# A minibinder against a DUF2267 domain-containing protein

The target was a DUF2267 domain-containing protein from a Bacteroidota bacterium.

Target sequence: MPLDFEKQAQKGNKFLKDVAEELGNKADTSNAGRMLQAVLHTLRNHLPFEENLKLLSQLPIALKGVYVHEWSPEKKRDISRKRNDFIEEVLRYADGTCLHGFSDIQKGTEAVHAVFKTLKQYISPGEFNKMEAVLPDQLKKLVRESIYSKTLTLNLASKK

Starting binder: SDDDDEDAPVTEADFNRLYRAVKNDDDDAVEEFRRLARRLKRQIRRYLEKNGMDTPETMATLDEDIDEILKSGLEIGMHLLFKLWEMLMAAQ

The predicted pose of the binder on its target:
């Protein structure tokens, strides 16, 4: 197969734009990129090596590079078992910022949701389900929350 | 005059206190969440009444959204409740 980096960059950029769209701002790919990398790296810390390989094998080639970036085989990993601890880990990776309040947890939650929704579009249903199955219970629920998130129906805008 | 806690506007600090209670596995975190949800519901009801938006349909939608938030469990419920609070802040 001929390798075409321009074509692979286009596929990677499409993935990135899909994440930005799920975040509610298709034009802000800079923020989407930071969050995408943070979520993928946090996720890889929580998966067995075999599951990581299966998952990353289905990503566009450019995203495979993002997935493996800075991956150290010698790191011993303690995984987060709680939903909000996973989200805090994402935030620490994305910005290195101290958590200032619940608004940061909210932003991290939205980022995790956006990336899992996008992954579901690119990863076979069988492999997506297997990834979910090996996660701790609260993280399984976070993945389901991301895919089947509830929406509020109330509209408080009074202007017409 | 100062409002009591049941009538005081919900603030981001309320969410921060609740989040700390959740992180610490405080036994009363679920009840704190329920109280915060009820406070926000009353605050939104007052906003709707003040702005002439208090139709039966709108009031039923508020009730349904709060009920869904309360059913969602603590962490998911807090996420949804915060979204609702942000919507209220943006509307004012």
């Amino acid at each position: 197969m001929p390798l075409d980096f321009e074509k692979q960059a286009q596929k990677g950029n499409k993935f990135l734009k899909d994440v930005a769209e799920e975040l509610g701002n298709k034009a802000d790919t800079s923020n989407a990129g930071r969050m995408l990398q943070a979520v993928l790296h946090t996720l890889r810390n929580h998966l067995p090596f075999e599951e990581n390989l299966k998952l990353l094998s289905q990503l566009p080639i450019a995203l495979k590079g993002v997935y493996v970036h800075e991956w150290s085989p010698e790191k011993k990993r303690d995984i987060s078992r709680k939903r909000n601890d996973f989200i805090e880990e994402v935030l620490r990776y994305a910005d290195g910022t101290c958590l200032h309040g619940f608004s940061d947890i909210q932003k991290g939650t939205e980022a995790v949701h956006a990336v899992f929704k996008t992954l579901k579009q690119y990863i076979s249903p069988g492999e997506f389900n297997k990834m979910e199955a090996v996660l701790p219970d609260q993280l399984k629920k976070l993945v389901r929350e991301s895919i089947y998130s509830k929406t509020l129906t109330l509209n408080l805008a009074s202007k017409k | 005059s100062d409002d009591d806690d049941e009538d005081a506007p919900v603030t981001e600090a309320d969410f921060n206190r609740l989040y700390r209670a959740v992180k610490n596995d405080d036994d009363d975190a679920v009840e704190e969440f329920r109280r915060l949800a009820r406070r926000l519901k009353r605050q939104i009801r007052r906003y709707l009444e003040k702005n002439g938006m208090d139709t039966p349909e709108t009031m039923a939608t508020l009730d349904e959204d709060i009920d869904e938030i309360l059913k969602s469990g603590l962490e998911i419920g807090m996420h949804l409740l915060f979204k609702l609070w942000e919507m209220l802040m943006a509307a004012q």

All structures and effects described here came from computational prediction and may differ from real binding.

## The target's C-terminal loop and the binder's first helix

The change Y47->F, in binder helix 2, was predicted to be neutral. Phenylalanine still lay against target L156 but lacked the hydroxyl that had hydrogen-bonded to its backbone, suggesting that this bond mattered little. The starting design remained the parent.

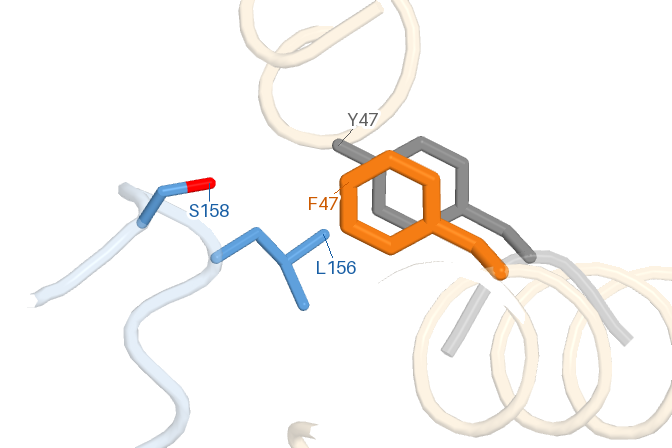
Y47->F beside target L156 and S158, with the old side chain in gray, the new one in orange and target residues in blue. Only one of the repeated predictions is pictured each time, with dashes for its possible hydrogen bonds; the discussion ignores those that don't recur across predictions.

A mutant combining S72->D in helix 3 with I76->L in helix 4 was predicted to leave binding about the same, and was not kept. Aspartate replaced serine's hydrogen bond to target K150 with a salt bridge, while leucine rested against target E145 as isoleucine had. Binder E68 stopped packing against K150, which may have offset any gain.

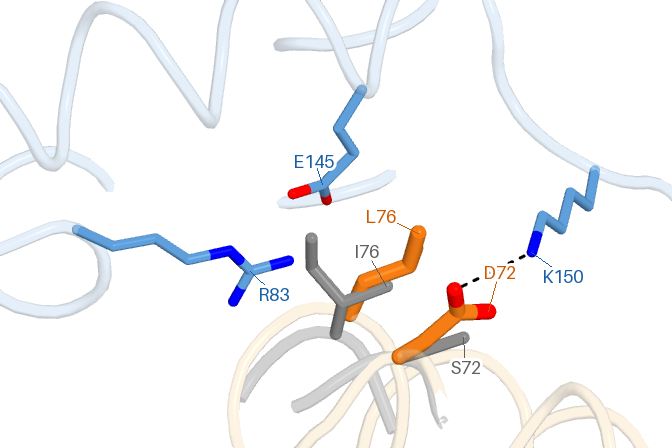
S72->D and I76->L with target R83, E145 and K150.

Together, Y19->F in helix 1 and D25->Y in the following loop were predicted to weaken binding. The ring at 19 still met target N84, F102 and I105 but lost its hydrogen bond to target E88. At 25, a salt bridge with target K82 became a hydrogen bond. Either loss could have been responsible, and both changes were dropped.

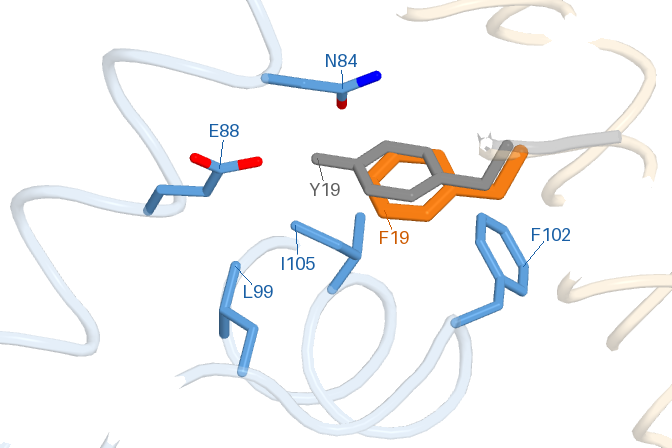
Y19->F among target N84, E88, L99, F102 and I105.

## Helix 3 along the target loop

D65->W was predicted to diminish binding. In the parent, this aspartate hydrogen-bonded to the backbone of target T153 and L154 and to the T153 side chain. Tryptophan gave up those bonds and lay against target K150, T151 and L152, while binder T61, E68 and I69 lost packing contacts. Bulk was apparently a poor substitute for a carboxylate, which can accept bonds from exposed backbone amides.

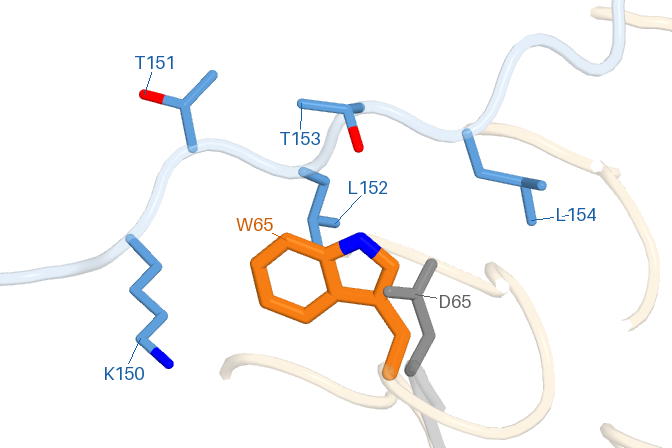
D65->W beside the target segment from K150 to L154.

The pairing of L62->D with S72->H was predicted to be strongly deleterious. Aspartate made no lasting contact where leucine had met target L154, and histidine leaned on target L152 instead of bonding to K150. The binder shifted, and its Y47 and M53 came away from target L156. Placing a charge at a hydrophobic contact was a plausible cause, though the histidine could also have contributed.

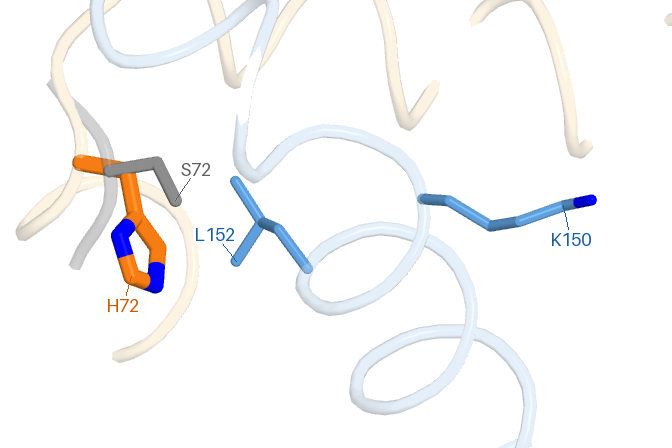
S72->H near target K150 and L152.

## Around target F102 and Q106

For F82->Q in helix 4, the prediction was a large loss of binding. The parent's phenylalanine nestled against target F102, S103 and Q106, whereas the mutant could not be placed on the target with confidence. A flexible, polar amide probably could not replace the ring's broad nonpolar face.

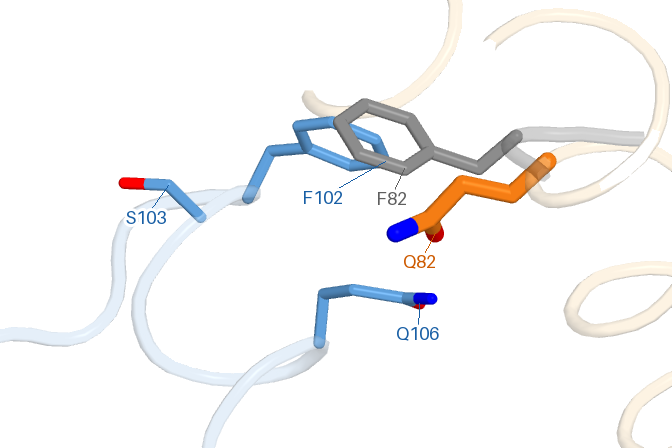
F82->Q with target F102, S103 and Q106.

At the next position, K83->L was predicted to weaken binding. Both side chains only grazed target Q106 and L152, and binder E75 gained a hydrogen bond to the backbone of target N84. These contacts did not explain the decline.

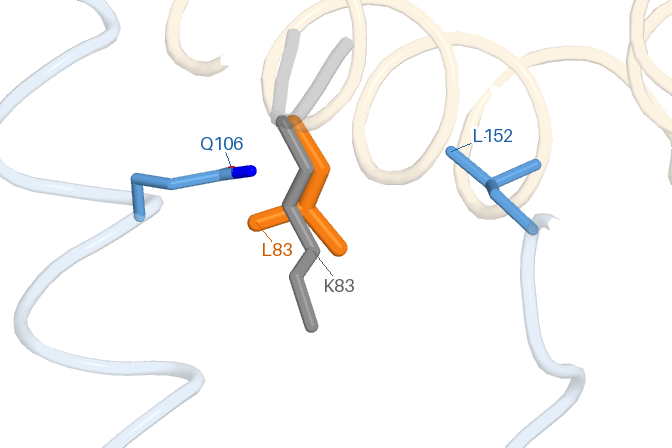
K83->L near target Q106 and L152.

Y19->V was predicted to diminish binding sharply, and no reliable binding arrangement emerged. Valine had neither the reach to cover target N84, F102 and I105 nor a hydroxyl for target E88. Since the earlier phenylalanine mutant had stayed in place, the ring itself seemed important.

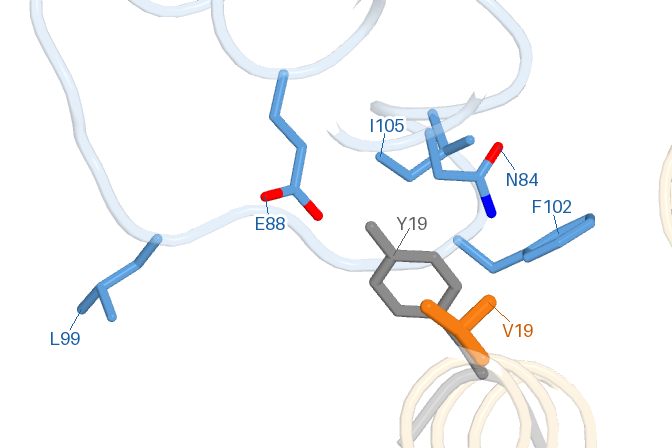
Y19->V among target N84, E88, L99, F102 and I105.

The mutant F82->V was predicted to be deleterious, though less so than the glutamine version. Valine still touched target F102 and Q106 but no longer S103, and helix 1 rearranged its contacts, with binder E12 losing a hydrogen bond to S103. Nonpolar character appeared to preserve part of this interaction, with the larger ring filling the site better.

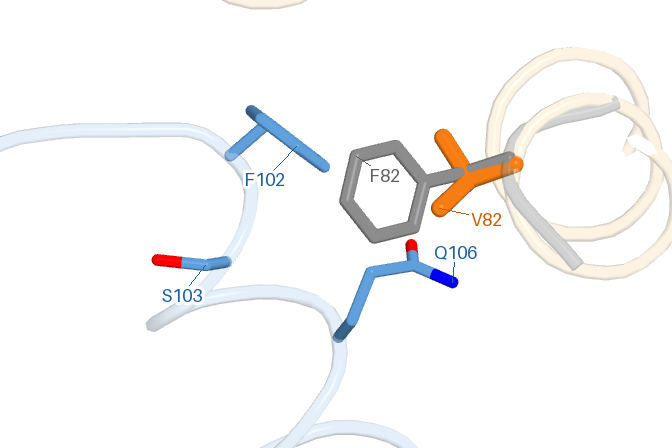
F82->V with target F102, S103 and Q106.

## The target segment from L152 to L156

D65->L was predicted to weaken binding greatly, leaving the binder's position uncertain. Leucine resembles aspartate in shape but cannot accept hydrogen bonds from target T153 and L154. As with tryptophan, the loss of those polar interactions was the likely problem.

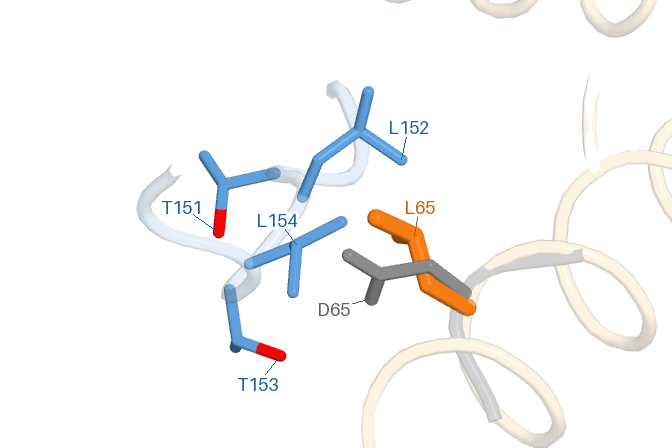
D65->L, with the mutant laid onto the parent's pose, beside target T151 to L154.

Two changes in helix 4, K83->I and M87->Q, were jointly predicted to diminish binding. Isoleucine, like lysine, merely brushed target Q106 and L152. Glutamine stayed against target L156 and added hydrogen bonds to the backbone of L154 and L156, but binder Y47 and M53 lost their packing against L156. The new bonds may have come at the expense of that hydrophobic cluster, although replacing K83 had also been unfavorable on its own.

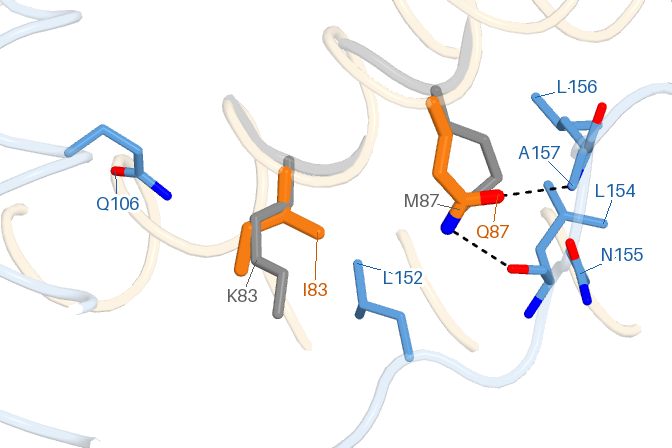
K83->I and M87->Q with target Q106, L152 and L154 to A157.

Combining D65->S with M87->F was predicted to be deleterious, so the starting design was still the parent. Serine seemed too short to maintain the hydrogen bonds to target T153 and L154, and phenylalanine made only glancing contact with target L156, where methionine had fitted closely. Their separate effects could not be told apart.

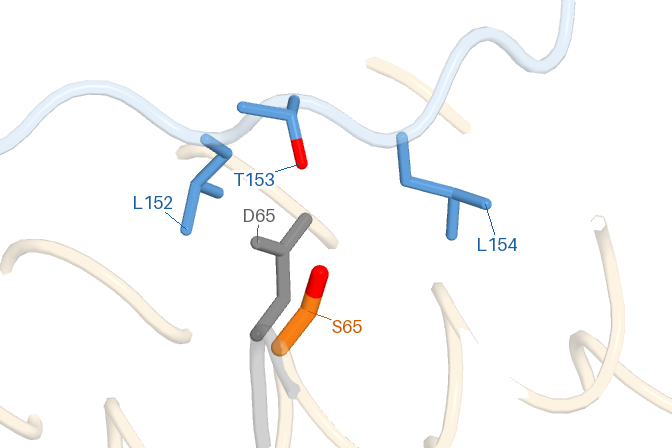
D65->S beside target L152, T153 and L154.

A neutral effect was predicted for D65->E together with S72->A, and the pair was not adopted. Glutamate preserved the hydrogen bonds to target T153 and L154, while alanine gave up the one to target K150. This suggested that the carboxylate at 65 mattered more than its exact reach, and that the bond from 72 was dispensable.

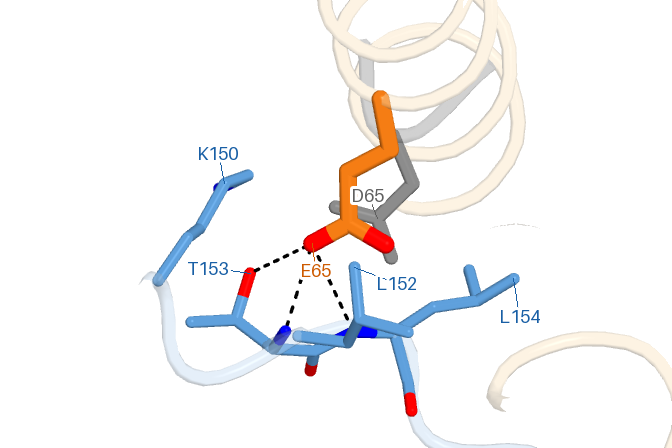
D65->E with target K150, L152, T153 and L154.

L48->M, in helix 2, was predicted to strengthen binding, and this mutant became the parent. Methionine lay against target L156 as leucine had, and binder M87 now also reached target L154 and N155. The unbranched side chain may have let the cluster settle more closely around the loop. Farther away, binder D25 lost its salt bridge with target K82, and binder E86 no longer sat close to the like charge of target E110.

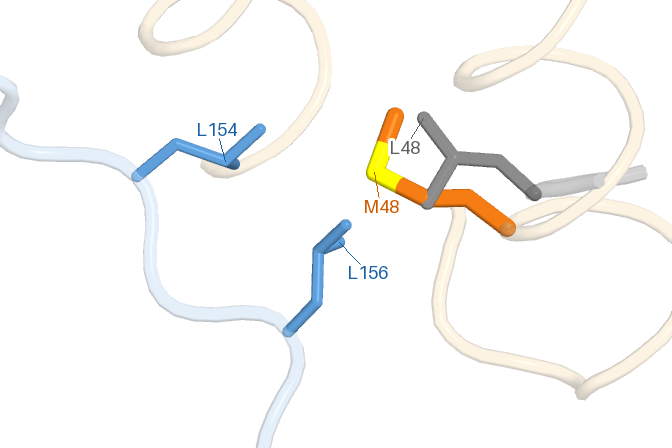
L48->M near target L154 and L156.

## Contacts of helices 3 and 4

On the new parent, E75->D and I76->Y at the start of helix 4 were predicted to boost binding, and both were carried forward. Aspartate kept glutamate's packing against target R83 and its hydrogen bond to target N84. Tyrosine retained isoleucine's contact with target E145 and extended to target K150, lying against it and hydrogen-bonding to its backbone. The salt bridge from binder D25 to target K82 also returned. Tyrosine's added reach was an appealing explanation, but neither change was tested alone.

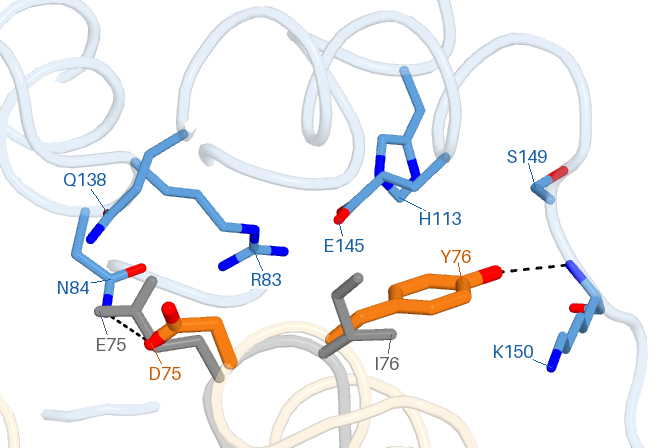
E75->D and I76->Y among target residues including R83, N84, E145 and K150.

L62->S, in helix 3, was predicted to be highly deleterious and was discarded. Serine failed to maintain leucine's contact with target L154, and the neighbors loosened too: binder T61 left target T153 and L154, and binder D65 stopped packing against target L152. Along with the earlier aspartate mutant, this pointed to a need for a sizable hydrophobic side chain at 62.

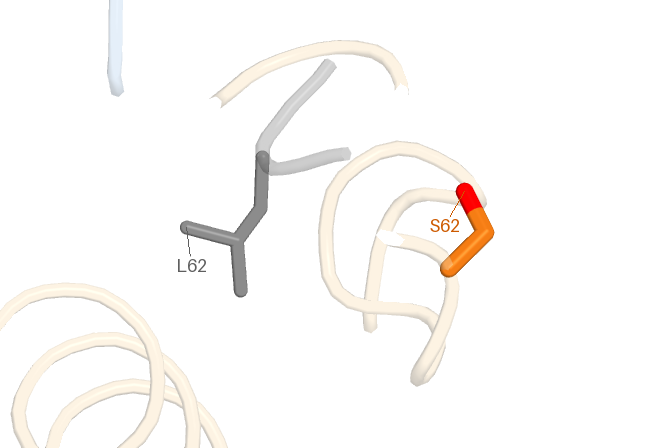
L62->S, with the parent binder laid onto the mutant's pose.

## What the target wants from a binder

The best design carried L48->M, E75->D and I76->Y. It was predicted to bind far more strongly than the starting design, with a confidently modelled interface.

Final binder: SDDDDEDAPVTEADFNRLYRAVKNDDDDAVEEFRRLARRLKRQIRRYMEKNGMDTPETMATLDEDIDEILKSGLDYGMHLLFKLWEMLMAAQ

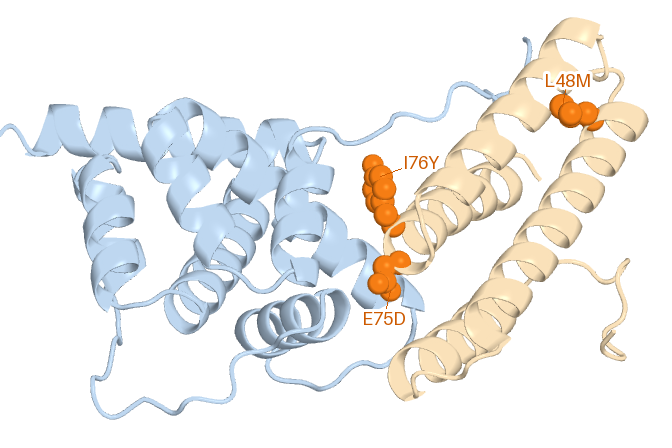
The final complex, with the target in pale blue, the binder in pale orange and the side chains that differ from the start as orange spheres.

The predictions favored a hold on two regions of the target. Around target F102, they favored aromatic rings at binder 19 and 82, with Y19 also bonding to target E88. Along the target's C-terminal loop, they favored a carboxylate at binder 65 for the backbone of T153 and L154, leucine at 62 against L154, and a hydrophobic cluster around L156 that included binder M48 and M87. Between these regions, the binder pair D75 and Y76 was preferred, with the tyrosine spanning target E145 and K150.

The hydroxyls of binder Y47 and S72 appeared optional. The predictions argued against small or nonaromatic residues at 19 and 82, polar residues at 62, and loss of the carboxylate at 65. They also disfavored aliphatic replacements for binder K83, which formed a salt bridge with target E110 in the final model.